Side-chain replacements in a minibinder against a nuclear transport factor 2-like protein

The starting design was a 74-residue minibinder that laid two helices against a mostly helical face of its target, a metazoan nuclear transport factor 2-like protein. All structures came from modelling, and effects on binding were predicted from those models, not measured.

Target sequence: MAHLTQEQLAGCRELGKQFTNHYYQIFDQNRDMLVSLYNELAVLSFEGETFVGPAAIVQKLKSLSFQQIQHVVTTIDSHLFSDGGILVVVVGQLKADADAILGFNQTFVLRQVGDSYQIFNDVFRLVLHNG

Starting design: GGDERRRKRRQIKQMIEQIIELIRVIIRLIRRVLRLDDDEDNEEKKEQLLEGIMMFLILLRQMIRTLIQFIKQN

Here is the predicted structure of the unmutated complex.
């Protein structure tokens, strides 16, 4: 078993941070451009509903009924898989239009494909209080 | 109109700021590599830092392509 060094752990952590900031910058500005970040076989689970492939995923994200949105990231955790994939777990808050601020959790699995990092898995959940 | 143009300019500025921040991360790693002696004990650390630099260069290229595409949309 290869021993992970502090440099590898720090690099993974920084990559997850930079990719996540890039992702929400695009999401909050122009969701159409997200299509280039998803792998051809990417799977999105959005509040339990599943979408496969960049076109279906972006179509779902564009169908969300807000005019303006802002994501604010609270924490990001990043882990390397043994095969080189990167798990990124995001906890944050979002504000759509004039609505109340909502917490969210989002998880990405990233892999390098050619000269880009692409999302292979995406899991999104709003943080809700069950009563 | 004027409001949309101002919003697009602000968005471009924010994308540029993110790119500059990643460039700063890359420069910091390069400086760490340059500070390490050419010693057998440092060879593995240098390789890991260079691997990290390559990862960030891939992401940097990706972010720049996105910015260019965003600018071209008008």

The binder's first helix followed a polar stretch of the target that included Q18, N21, Q25 and Q29. Its second covered target L15, F19, I26 and M33 and reached the strand bearing Y117. Each round altered the incumbent, the best design so far. Below, residues belong to the binder unless assigned to the target.

Round 1 changed L to K at position 22 and R to H at position 65, and ranked far lower than the start. L22 had rested against target Q18, while R65 had no steady partner. The variant could not be placed reliably, so its contacts offered no explanation.

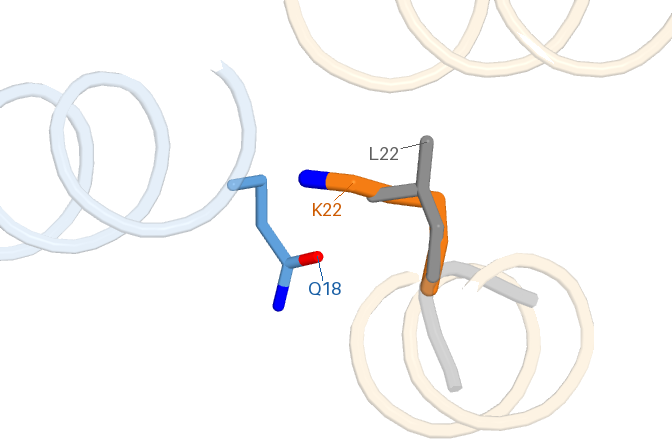
L to K at position 22 beside target Q18, with the old side chain gray, the new one orange and target residues blue. Each close-up shows one of several predicted models, with close polar atoms joined by dashes; the text follows the consensus of the predictions, so the two can differ.

In round 2, L to I at position 59 and R to K at position 65 were strongly disfavored by the calculation. L59 had nestled against target L15, Q18 and F19. Isoleucine branches closer to the backbone and may have fitted poorly, but no dependable bound structure emerged.

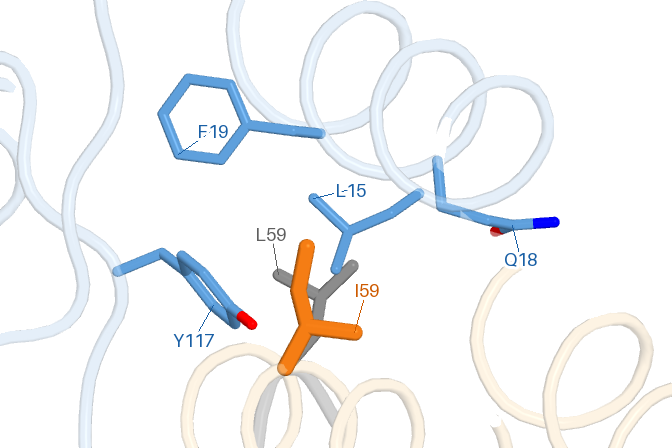
L to I at position 59, with target L15, Q18, F19 and Y117.

Round 3 combined I to S at position 58 with L to I at position 59 and scored far below the incumbent. Placement was again uncertain. Serine offered little to replace the packing of I58 on target Q112, D115, S116 and Y117, although the recurring I59 was also suspect.

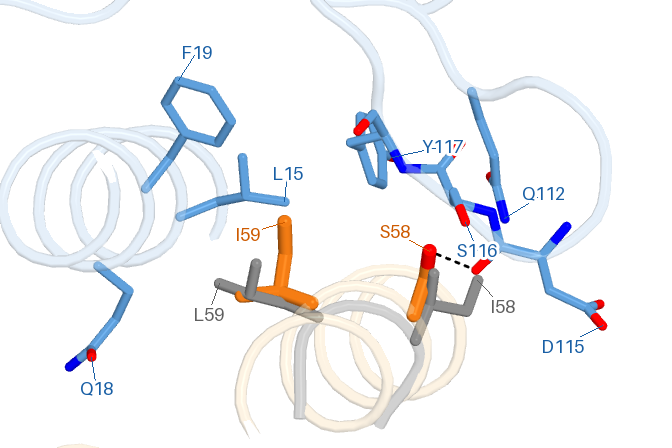
I to S at position 58 and L to I at position 59, near target L15, F19, Q112 and Y117.

Round 4, L to V at position 22 with F to Q at position 70, left the ranking about the same. V22 still met target Q18 and Q70 still met target M33, suggesting that the latter contact needed no aromatic ring. The start remained the incumbent.

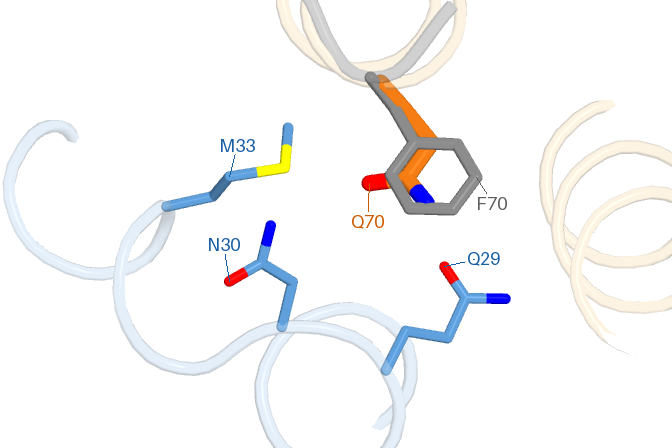
F to Q at position 70, with target Q29, N30 and M33.

Round 5 introduced Q to H at position 11 and Q to Y at position 48, and scored roughly level. H11 added hydrogen bonds to target Q25 and Q29, whereas Y48 kept its packing but lost the hydrogen bond to target T5. These effects may have cancelled, and neither replacement was kept.

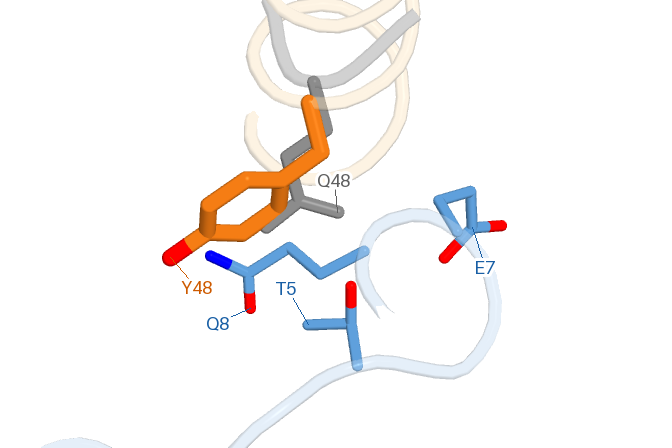
Q to Y at position 48, with target T5, E7 and Q8.

With Q to L at position 18 and Q to D at position 48, round 6 ranked higher and became the incumbent. L18 traded a hydrogen bond to the target's N21 backbone for packing across target N21, H22 and Q25. D48 preserved the bond to target T5 but sat near the like-charged target E7, which lost its salt bridge to binder K45. Better packing may have outweighed this cost.

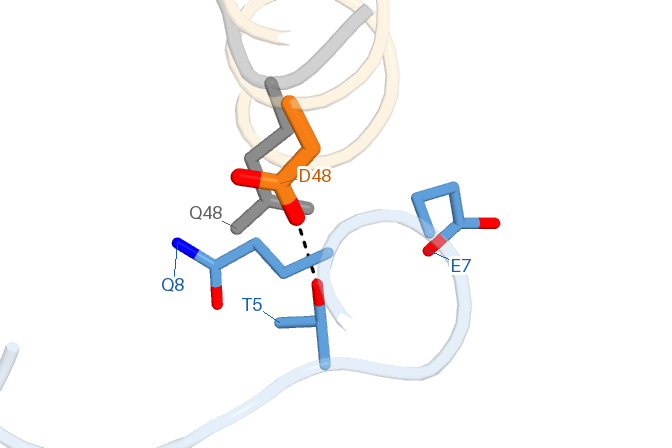
Q to D at position 48, with target T5, E7 and Q8.

Round 7 changed L to P at position 22 and I to V at position 58, and predicted binding was stronger. Both smaller residues kept their partners, while E21 and F56 gained packing on target Q18 and R32 formed a salt bridge with target E7. Proline usually strains a helix, but here the pair may have let the binder settle differently. Both were carried forward.

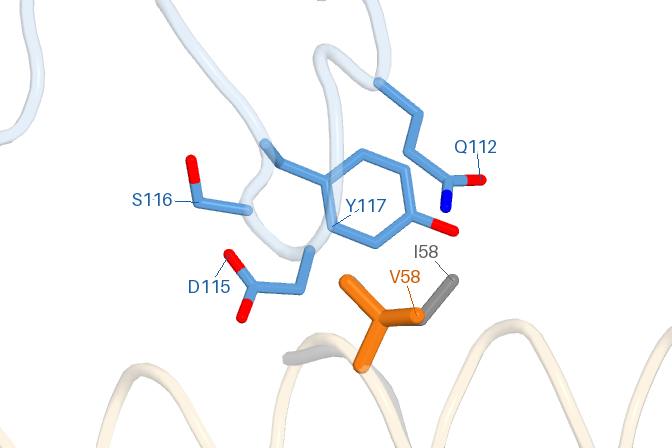
I to V at position 58, with target Q112, D115, S116 and Y117.

In round 8, P to L at position 22 and R to V at position 65 scored below the new incumbent. R65 had by then acquired a salt bridge and a backbone hydrogen bond to target D115, which valine could not supply. L22 still touched target Q18, but E21 and F56 no longer did, so either replacement could have contributed.

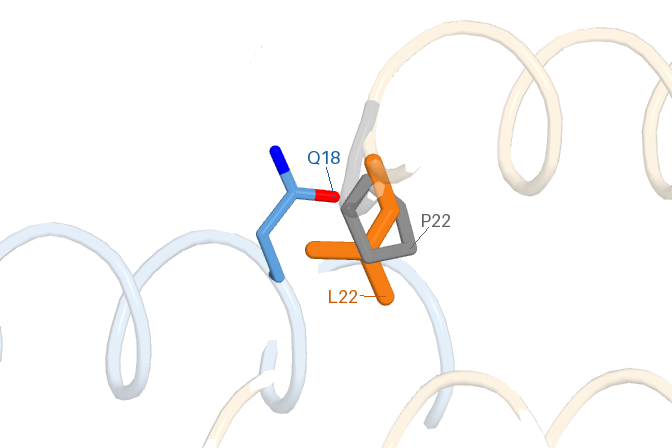
P to L at position 22, beside target Q18.

Round 9, V to T at position 25 with T to D at position 66, was favored by the calculation. V25 had leaned on target E14, whereas the similarly sized threonine hydrogen-bonded to target Q18. D66 retained packing on target H22 and I26 and added a hydrogen bond to that histidine. Both seemed to suit their polar neighbours, and this design became the incumbent.

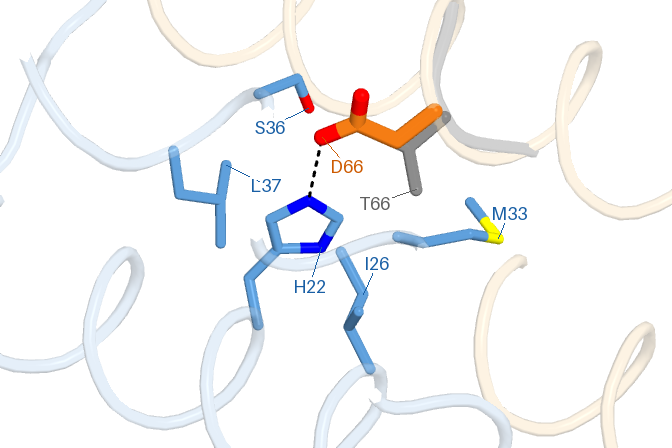
T to D at position 66, with target H22, I26 and M33.

Round 10 paired M to Q at position 15 with M to Y at position 55 and ranked lower. Q15 exchanged packing on target Q29 for a hydrogen bond. Y55 only grazed target L15, where methionine had packed, perhaps because a rigid ring adapts less readily.

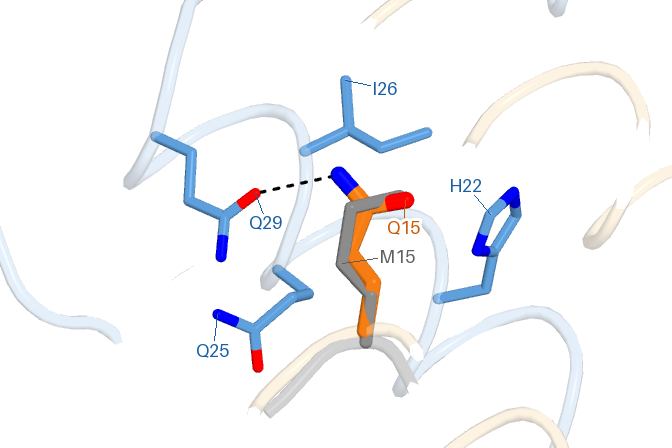
M to Q at position 15, near target Q25 and Q29.

After E to P at position 21 and Q to K at position 62 in round 11, predicted binding was much weaker. Q62 had hydrogen-bonded to the backbone of target Y117, but lysine turned toward target S36 and L37. P21 kept contact with target Q18, though consecutive prolines may have distorted the first helix.

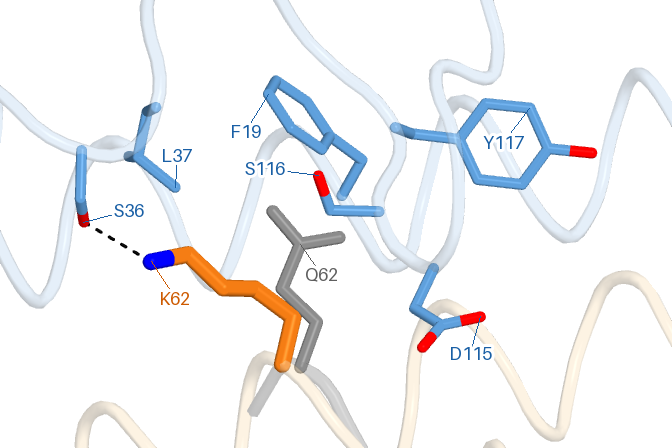
Q to K at position 62, with target S36, L37, S116 and Y117.

Round 12 made P to A at position 22 and D to E at position 48, giving a design expected to be a weaker binder. Alanine scarcely reached target Q18, and the longer E48 held its hydrogen bond to target T5 but left target Q8. Reduced packing was a plausible cause.

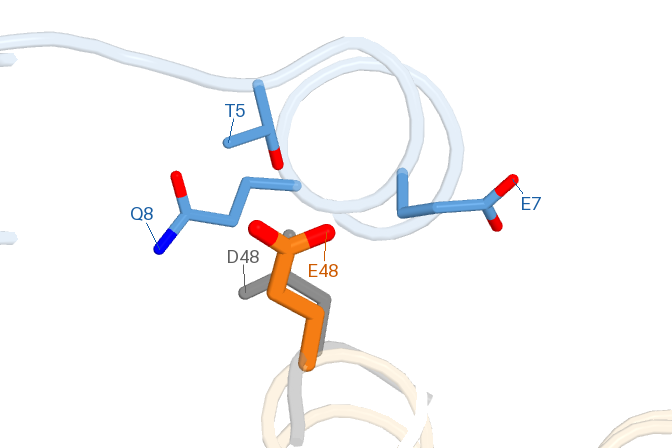
D to E at position 48, with target T5, E7 and Q8.

In round 13, R to Y at position 32 and Q to F at position 62 ranked far lower. No trustworthy complex was obtained. The replacements removed side chains that had formed a salt bridge with target E7 and a hydrogen bond to target Y117, and either loss may have mattered.

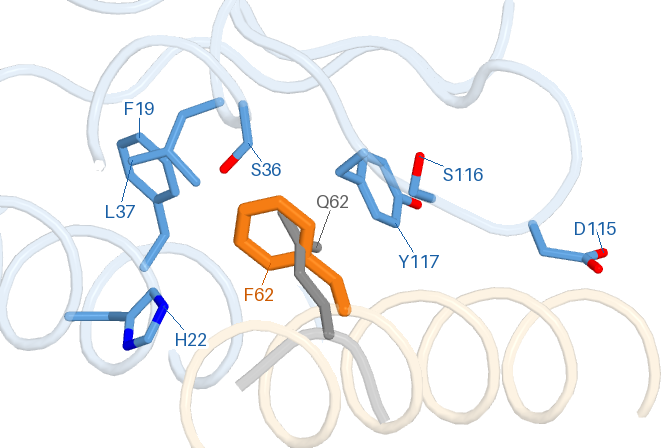
Q to F at position 62, near target F19, S116 and Y117.

Round 14, M to A at position 15 with L to H at position 18, was disfavored. Alanine gave up methionine's contact with target Q29. H18 gained a hydrogen bond to target Q25, but Q14 lost its own bond to that residue, so the added polarity apparently brought little.

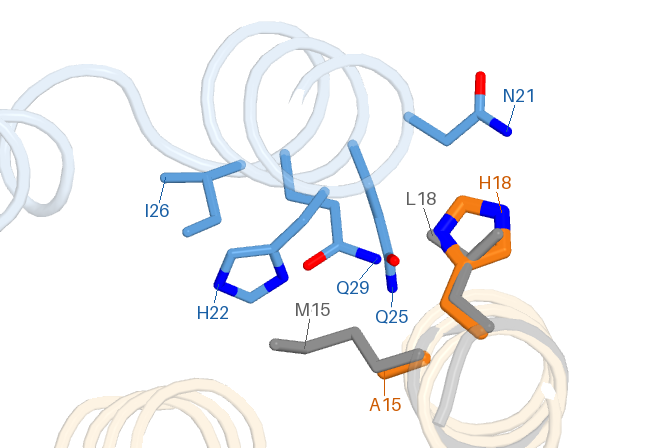
L to H at position 18 and M to A at position 15, with target N21, Q25 and Q29.

Round 15 changed L to F at both positions 18 and 49 and scored below the incumbent. F18 kept leucine's partners. F49 made fuller contact with target E7, which lost its contacts with binder R32 and K45, possibly because the ring crowded them out.

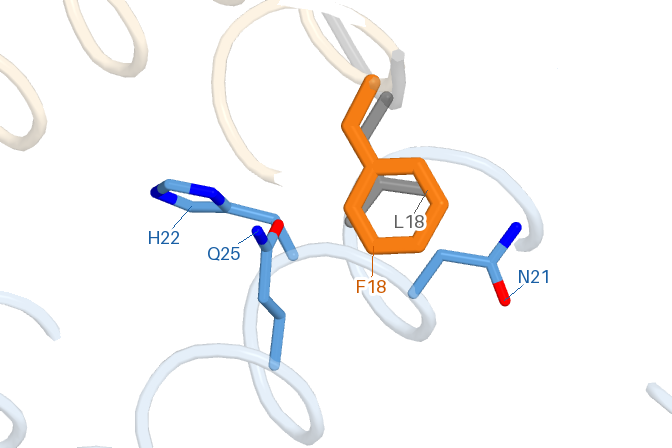
L to F at position 18, with target N21, H22 and Q25.

For round 16, T to L at position 25 and Q to M at position 62 gave weaker predicted binding. Leucine lay against target E14, and methionine reached target F19 and L37. This packing apparently failed to repay the lost hydrogen bonds to target Q18 and Y117.

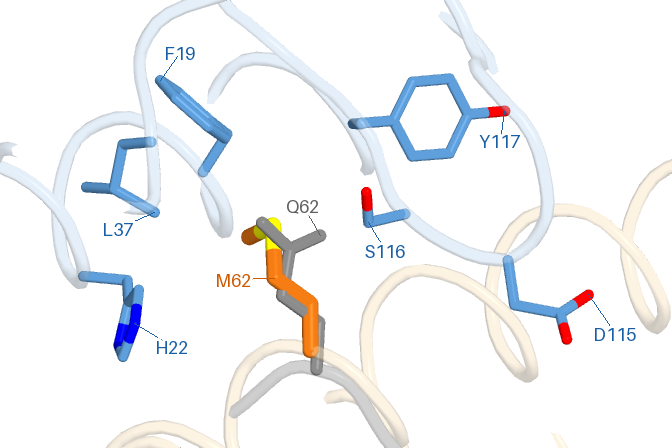
Q to M at position 62, with target F19, L37, S116 and Y117.

Round 17 combined T to N at position 25 with M to L at position 63 and was strongly disfavored. N25 touched target E14 instead of bonding to target Q18, which also lost binder P22, while L63 stayed on target H22. These shifts did not clearly explain so large a drop.

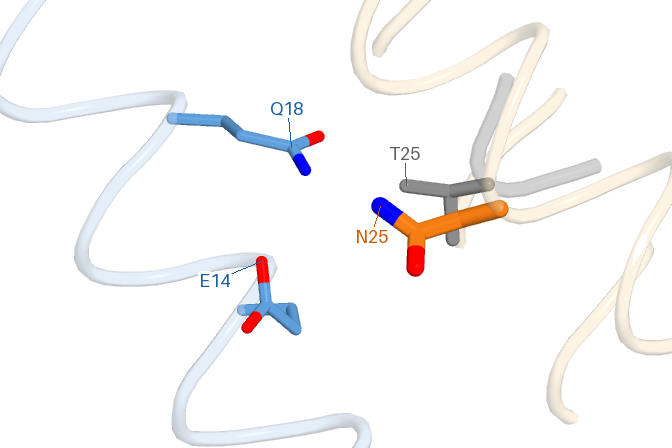
T to N at position 25, with target E14 and Q18.

The best design overall came from round 9. It carried L18, P22, T25, D48, V58 and D66, ranked far higher than the start, and had a confidently predicted interface.

Final design: GGDERRRKRRQIKQMIELIIEPIRTIIRLIRRVLRLDDDEDNEEKKEDLLEGIMMFLVLLRQMIRDLIQFIKQN

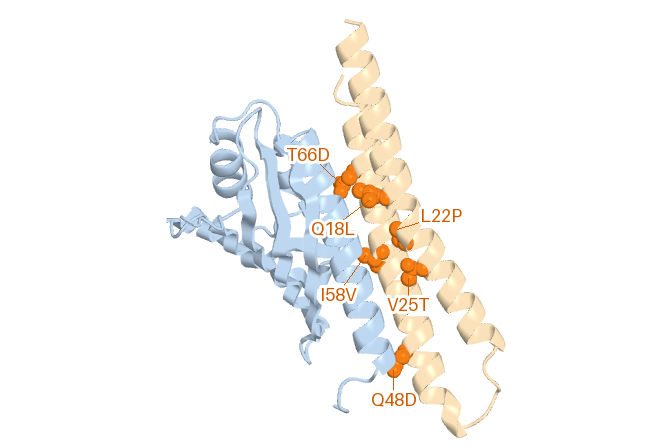
The final complex, with the target pale blue, the binder pale orange and side chains differing from the start as orange spheres.

Because replacements came in pairs, preferences at single positions remained inferences. The predictions favored a nonpolar centre of M55, F56 and L59 over target L15, with a branched aliphatic residue at position 58 against the strand. Along the first helix they favored methionine at 15, leucine at 18 and, alongside V58, proline at 22. Around this packing they favored well-placed polar groups: threonine at 25 for target Q18, aspartate at 48 for target T5, glutamine at 62 for the target's Y117 backbone, aspartate at 66 for target H22, and arginines at 32 and 65 for target E7 and D115. They disfavored designs with isoleucine at 59, lysine or alanine at 22, or aromatic rings at 18, 49 or 55, and every design that surrendered the hydrogen bond of T25 or Q62.